The starting design was a 68-residue minibinder whose three helices and long middle loop lay against its target, a DUF2958 domain-containing protein.

Target: MTRGAAPVLLWCRKTASQGGCVMALLTEEIKKSLPALYSQEENKAPLARARFIDSLGDWSWYAIEFDGDNLFFGLVLGFERELGYFTLSEFEEVNQKAGFDRIQLDPDFTPVSVHEIQR

Starting binder: MEEIIRFLREALEELETGSSNEKVADIMNPLFGSEKYKGLFGENMSPENREKARKVIERRLARYEALQ

Structure prediction before any mutation:
Amino acid sequence: MTRGAAPVLLWCRKTASQGGCVMALLTEEIKKSLPALYSQEENKAPLARARFIDSLGDWSWYAIEFDGDNLFFGLVLGFERELGYFTLSEFEEVNQKAGFDRIQLDPDFTPVSVHEIQR
Amino acid sequence: MEEIIRFLREALEELETGSSNEKVADIMNPLFGSEKYKGLFGENMSPENREKARKVIERRLARYEALQ
């Protein structure tokens, strides 16, 4: 896990169709709402403020902290339920490889405590 | 939606024919999960993991096909 300076923030270039646009992976609203890395370390019930979902499989990611650029800290629901780090650039790479919006920002997600997120 | 369904059908075909596990592995571990899980859905996939992958893929495919 790296905690150094994050890579340049990468936006999903695909936009929702109304003329061919897909939803961006990160909105300015969500970006501004996310507290900085390490800021929630002493919070026993930190708030997840964004959810990313895999349209092909069972993985999902809940962002708790963001460095303002690329690196999230949050809850990862994959093989196990784990707190960890993930990046926008990883999501972009997955979508580029797929050729479509495989990883999507959940448009209906509202902030909830991490404790309320169950598998 | 059509791309998602196509990908899932191709992955299911991989499982049924045994021709490759590339799409299956990609679905089951999209971000190369922890070192602990690396390779579970690769070329030497166990029968148990093959069945797990098949269930995930079939469930997803059925859900999307119902939405068409």

All structures and binding effects described here were computed rather than measured, so experiments might disagree.

The binder gathered I4, F7, L8 and I27 around the target's L56, while E3, I4 and F7 covered target F100. At the end of helix 2, binder D26 paired with target R102, and the M28 backbone hydrogen-bonded to target W59. The loop laid P30 and L31 against the target's W61, and N29, Y37 and F41 against its F79. Helix 3 followed the target's D54–D58 stretch. Each mutant was compared with the parent sequence, meaning the best design up to that point.

E3I+R60E sharply decreased predicted affinity, leaving no reliable bound model. Binder E3 had rested on target F100, while R60 had hydrogen-bonded to the backbone of target D54 and G57 and formed a salt bridge with D58. Glutamate cannot donate those bonds and would probably repel D58, although E3I may have contributed too.

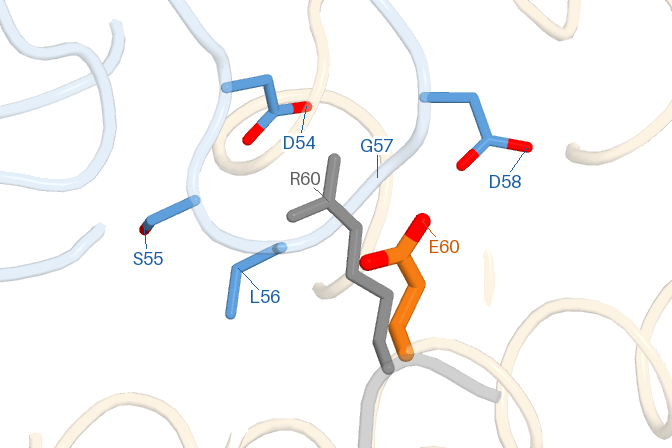
R60E laid onto the parent's pose beside target D54–D58, with the old side chain gray, the new one orange and target residues blue. In every panel, a dashed line is a polar contact in that particular model; the text counts only contacts that most of the models share.

E3K+R60K increased predicted affinity and became the parent sequence. Binder K60 kept the bonds to the target's D54 and G57 backbone without the D58 salt bridge, suggesting that the bridge was dispensable. K3 still lay on target F100 and added a hydrogen bond to the G99 backbone. Binder I4 and F7 lost some packing, and neither lysine could be credited separately.

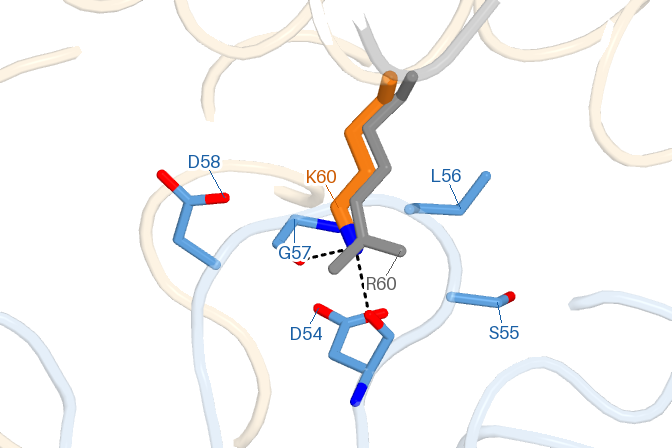
R60K beside target D54–D58.

With L8A+P30L, predicted affinity fell steeply and the binder could not be placed with confidence. L8 had touched target L56, and P30 had sat against target W59 and W61. Alanine shortens the reach to L56, while leucine gives up a rigid ring suited to tryptophan faces, so either could have been responsible.

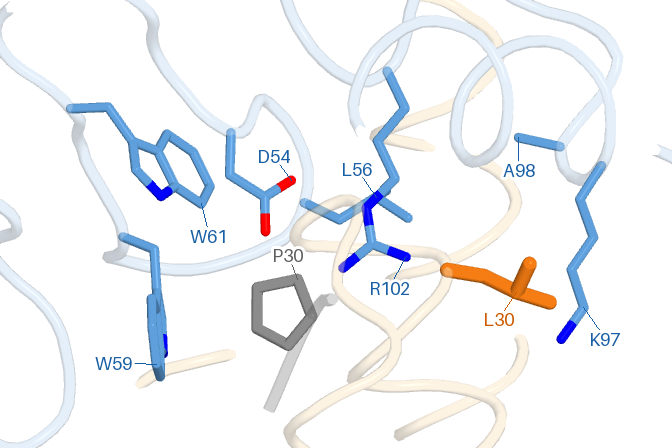
P30L laid onto the parent's pose near target W59 and W61.

S34D caused a large decrease in predicted affinity, with no dependable pose. Binder S34 had no persistent target contact, so lost contacts did not explain this. Aspartate may have disturbed the loop's shape or brought unwelcome charge toward an acidic surface.

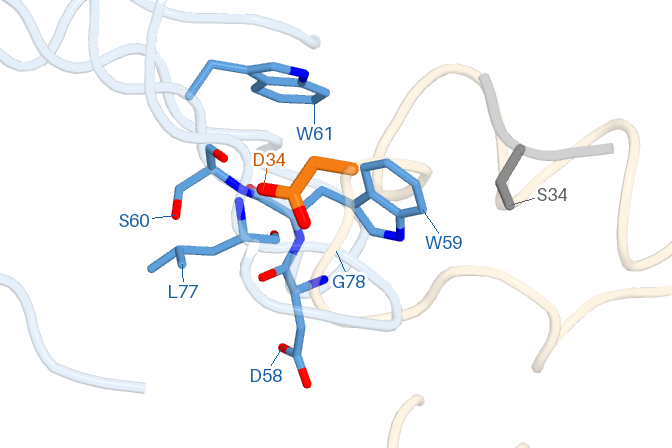
S34D laid onto the parent's pose near target D58–W61, L77 and G78.

Predicted affinity rose with L31D+F32P, and both mutations were carried forward. Binder L31 had packed against target W61, E90 and V94, whereas D31 lay on W59, with its charge close to the similarly charged E90. P32 grazed target E93, where F32 had made no lasting contact. The binder's I27 gained a backbone hydrogen bond to target R102, while its K36 and Y37 lost contacts with E80. These exchanges hardly explained the gain; perhaps proline stiffened the loop in a useful shape.

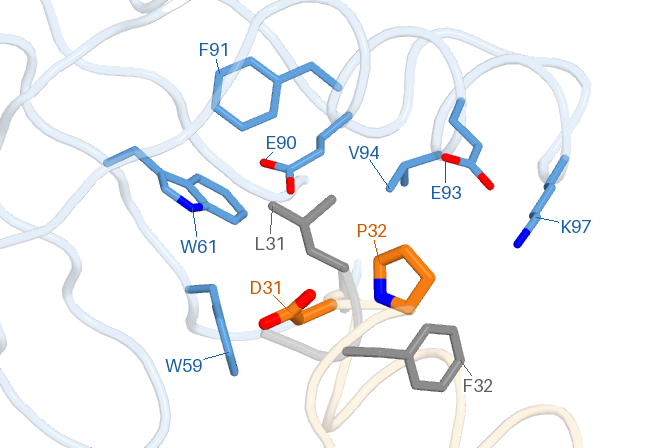
L31D+F32P among target W59, W61, E90, E93 and V94.

K3A+I27L lowered predicted affinity. Binder A3 still touched target F100 but could not hydrogen-bond to G99. L27 kept isoleucine's contacts with target L56 and R102 and also reached G57, while binder K36 and Y37 picked up target E82. Either the missing lysine or the altered branching at 27 may have outweighed those additions.

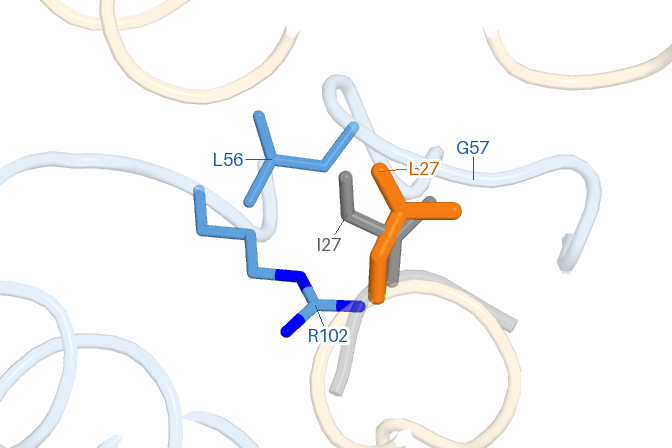
I27L beside target L56, G57 and R102.

F7G+D31F brought a large drop in predicted affinity. Binder F31 packed broadly on target W61, E90, F91 and V94, replacing an awkwardly placed charge, but G7 lost the ring's contacts with target L56 and F100. Removing that hydrophobic cover and putting a flexible glycine in a helix seemed the likelier cause, though the two mutations were not separated.

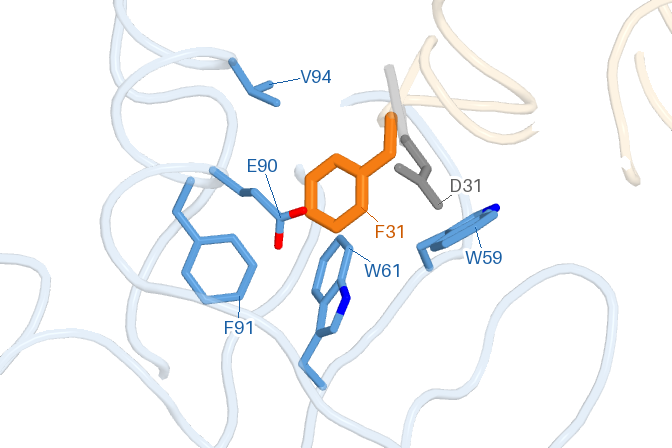
D31F near target W59, W61, E90, F91 and V94.

P32G+F41Y left predicted affinity essentially unchanged, and the parent sequence stayed. Binder G32 gave up proline's faint touch on target E93, while Y41 met target F79 as phenylalanine had. Unless the effects canceled, position 41 tolerated a hydroxyl and proline's rigidity was not essential at 32, which weakened the stiffening explanation.

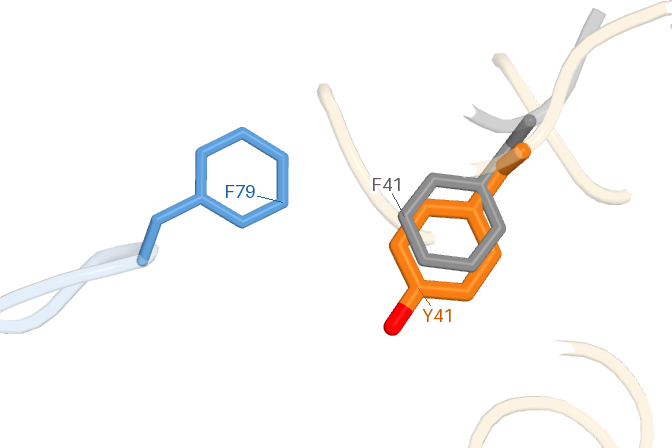
F41Y against target F79.

Predicted affinity decreased with V56N. The binder's valine had packed against target D58, which asparagine only brushed. A compact nonpolar group apparently fitted here better than an amide that found no hydrogen-bond partner on the target.

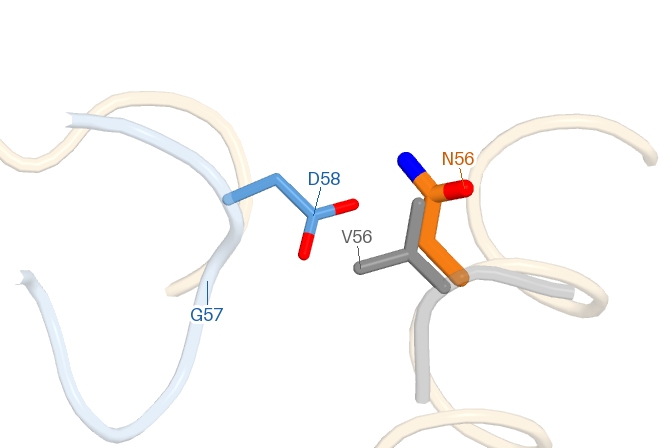
V56N beside target G57 and D58.

For L8I+F41I, the decrease in predicted affinity was large. Binder I8 still met target L56 and I41 still met target F79, so the contacts offered little explanation. Branching close to the backbone may have strained helix 1, or the loop may have needed an aromatic ring at 41.

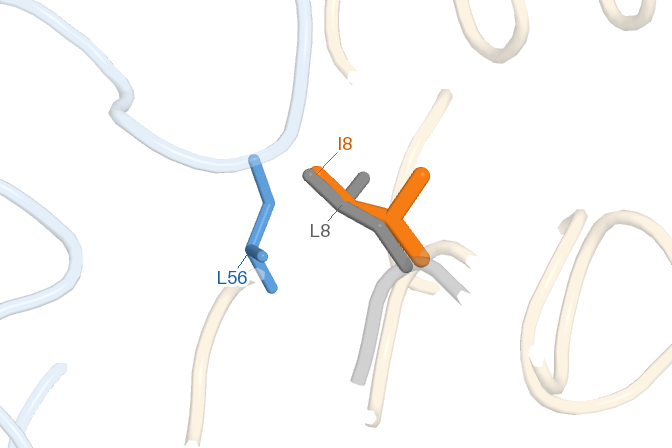
L8I against target L56.

I4Q increased predicted affinity and joined the parent sequence. The binder's glutamine preserved isoleucine's packing on target S55, L56 and F100 and added a hydrogen bond to S55. It probably suited this border between polar and greasy surface, since its methylenes could pack while its amide engaged the serine.

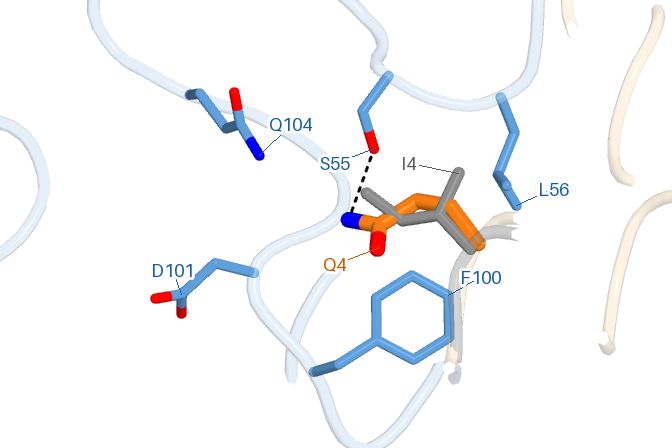
I4Q among target S55, L56 and F100.

I27M reduced predicted affinity greatly and yielded no trustworthy complex. Binder I27 had packed on target L56 and bonded to R102 through its backbone. Methionine is also hydrophobic, so its greater length and flexibility were more plausible culprits than polarity.

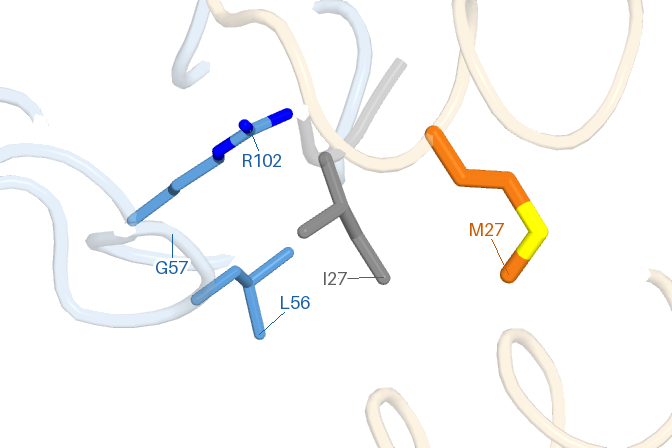
I27M laid onto the parent's pose near target L56, G57 and R102.

A steep fall in predicted affinity followed Q4V+L8M. Binder V4 touched only target F100, giving up L56 and the hydrogen bond to S55. M8 still reached L56, but binder K3 and F7 lost their packing on F100. Helix 1 seemed to sit less snugly, through either mutation or both.

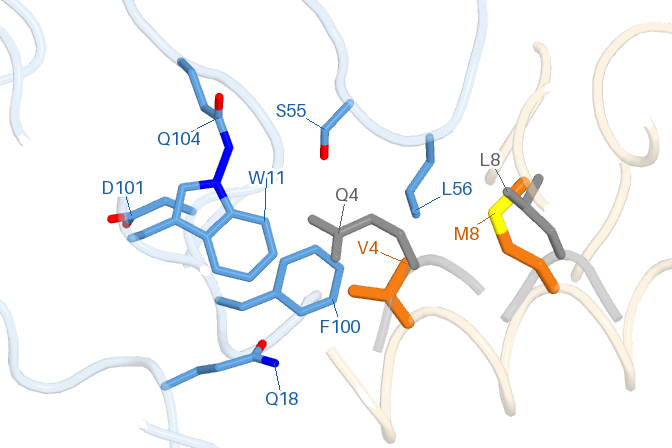
Q4V+L8M near target S55, L56 and F100.

K3R+I27Y also decreased predicted affinity by a wide margin. Binder R3 hydrogen-bonded to the target's G99 backbone, and Y27 added a bond to the L56 backbone and packing on G57. However, binder Q4 lost its hold on target S55, and D26 lost its salt bridge to target R102. The bulky ring may have displaced its neighbors, though the arginine could not be excluded.

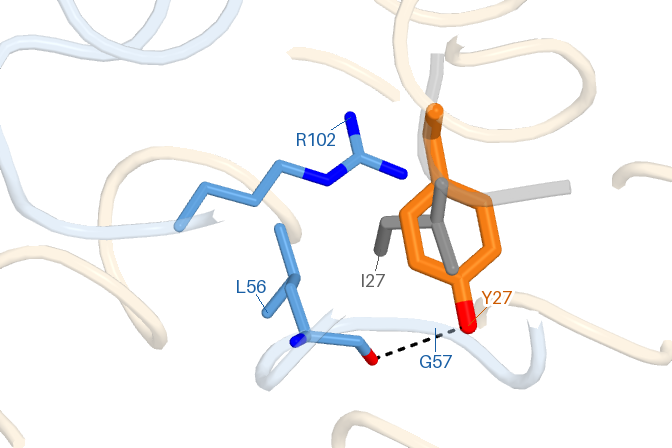
I27Y beside target L56, G57 and R102.

L8F alone was enough to lower predicted affinity sharply. The ring still touched target L56, and binder R59 and K60 gained salt bridges to target D58, but Q4 and K60 lost packing on target S55 and V56 left target G57. A larger side chain probably shifted the helices, at a cost the new charge pairs did not repay.

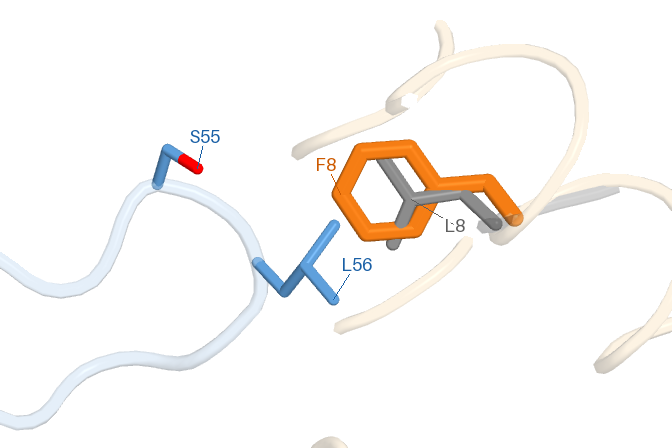
L8F beside target S55 and L56.

I27V made no appreciable difference to predicted affinity and was not kept. Binder V27 retained both the packing on target L56 and the backbone bond to R102. Valine shares isoleucine's branching at the beta carbon, which leucine, methionine and tyrosine lack, suggesting that this site preferred a compact, beta-branched shape.

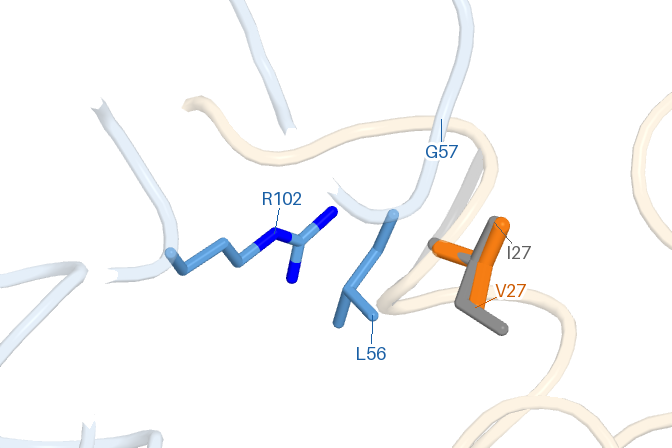
I27V beside target L56, G57 and R102.

The best design overall was therefore E3K+I4Q+L31D+F32P+R60K, with a confidently modelled interface and a large increase in predicted affinity over the start.

Final binder: MEKQIRFLREALEELETGSSNEKVADIMNPDPGSEKYKGLFGENMSPENREKARKVIERKLARYEALQ

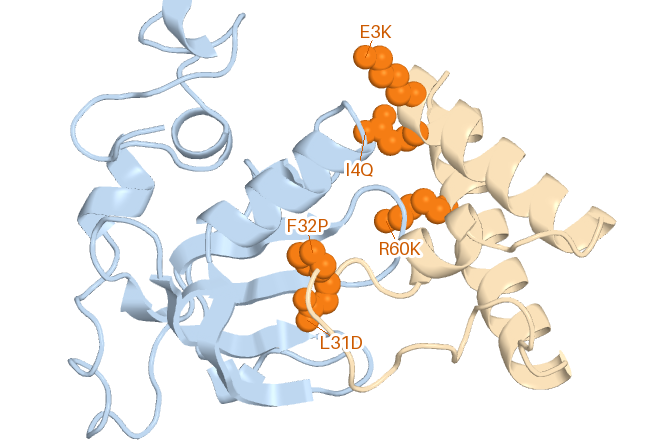
The final complex, with the target pale blue, the binder pale orange and side chains differing from the start as orange spheres.

Taken together, the predictions favored a closely fitted hydrophobic cover for the target's L56 and F100: binder F7, leucine at 8, and isoleucine or valine at 27. At its edge they favored glutamine at 4 for target S55, and lysines at 3 and 60, selected as a pair, for F100 and the D54 and G57 backbone. Small, nonpolar V56 suited the spot against target G57 and D58.

Along helix 2 and the loop, the favored arrangement kept binder D26 paired with target K97 and R102, P30 against the target's tryptophans, and an aromatic residue at 41 against F79, though none was tested alone. D31 and P32 likewise helped as a pair. The models argued against extra bulk at binder positions 8 and 27, aspartate at 34, asparagine at 56 and, less certainly, glutamate at 60 or glycine at 7. Additional hydrogen bonds and salt bridges did not raise predicted affinity when they came at the expense of the fit around target S55 and L56.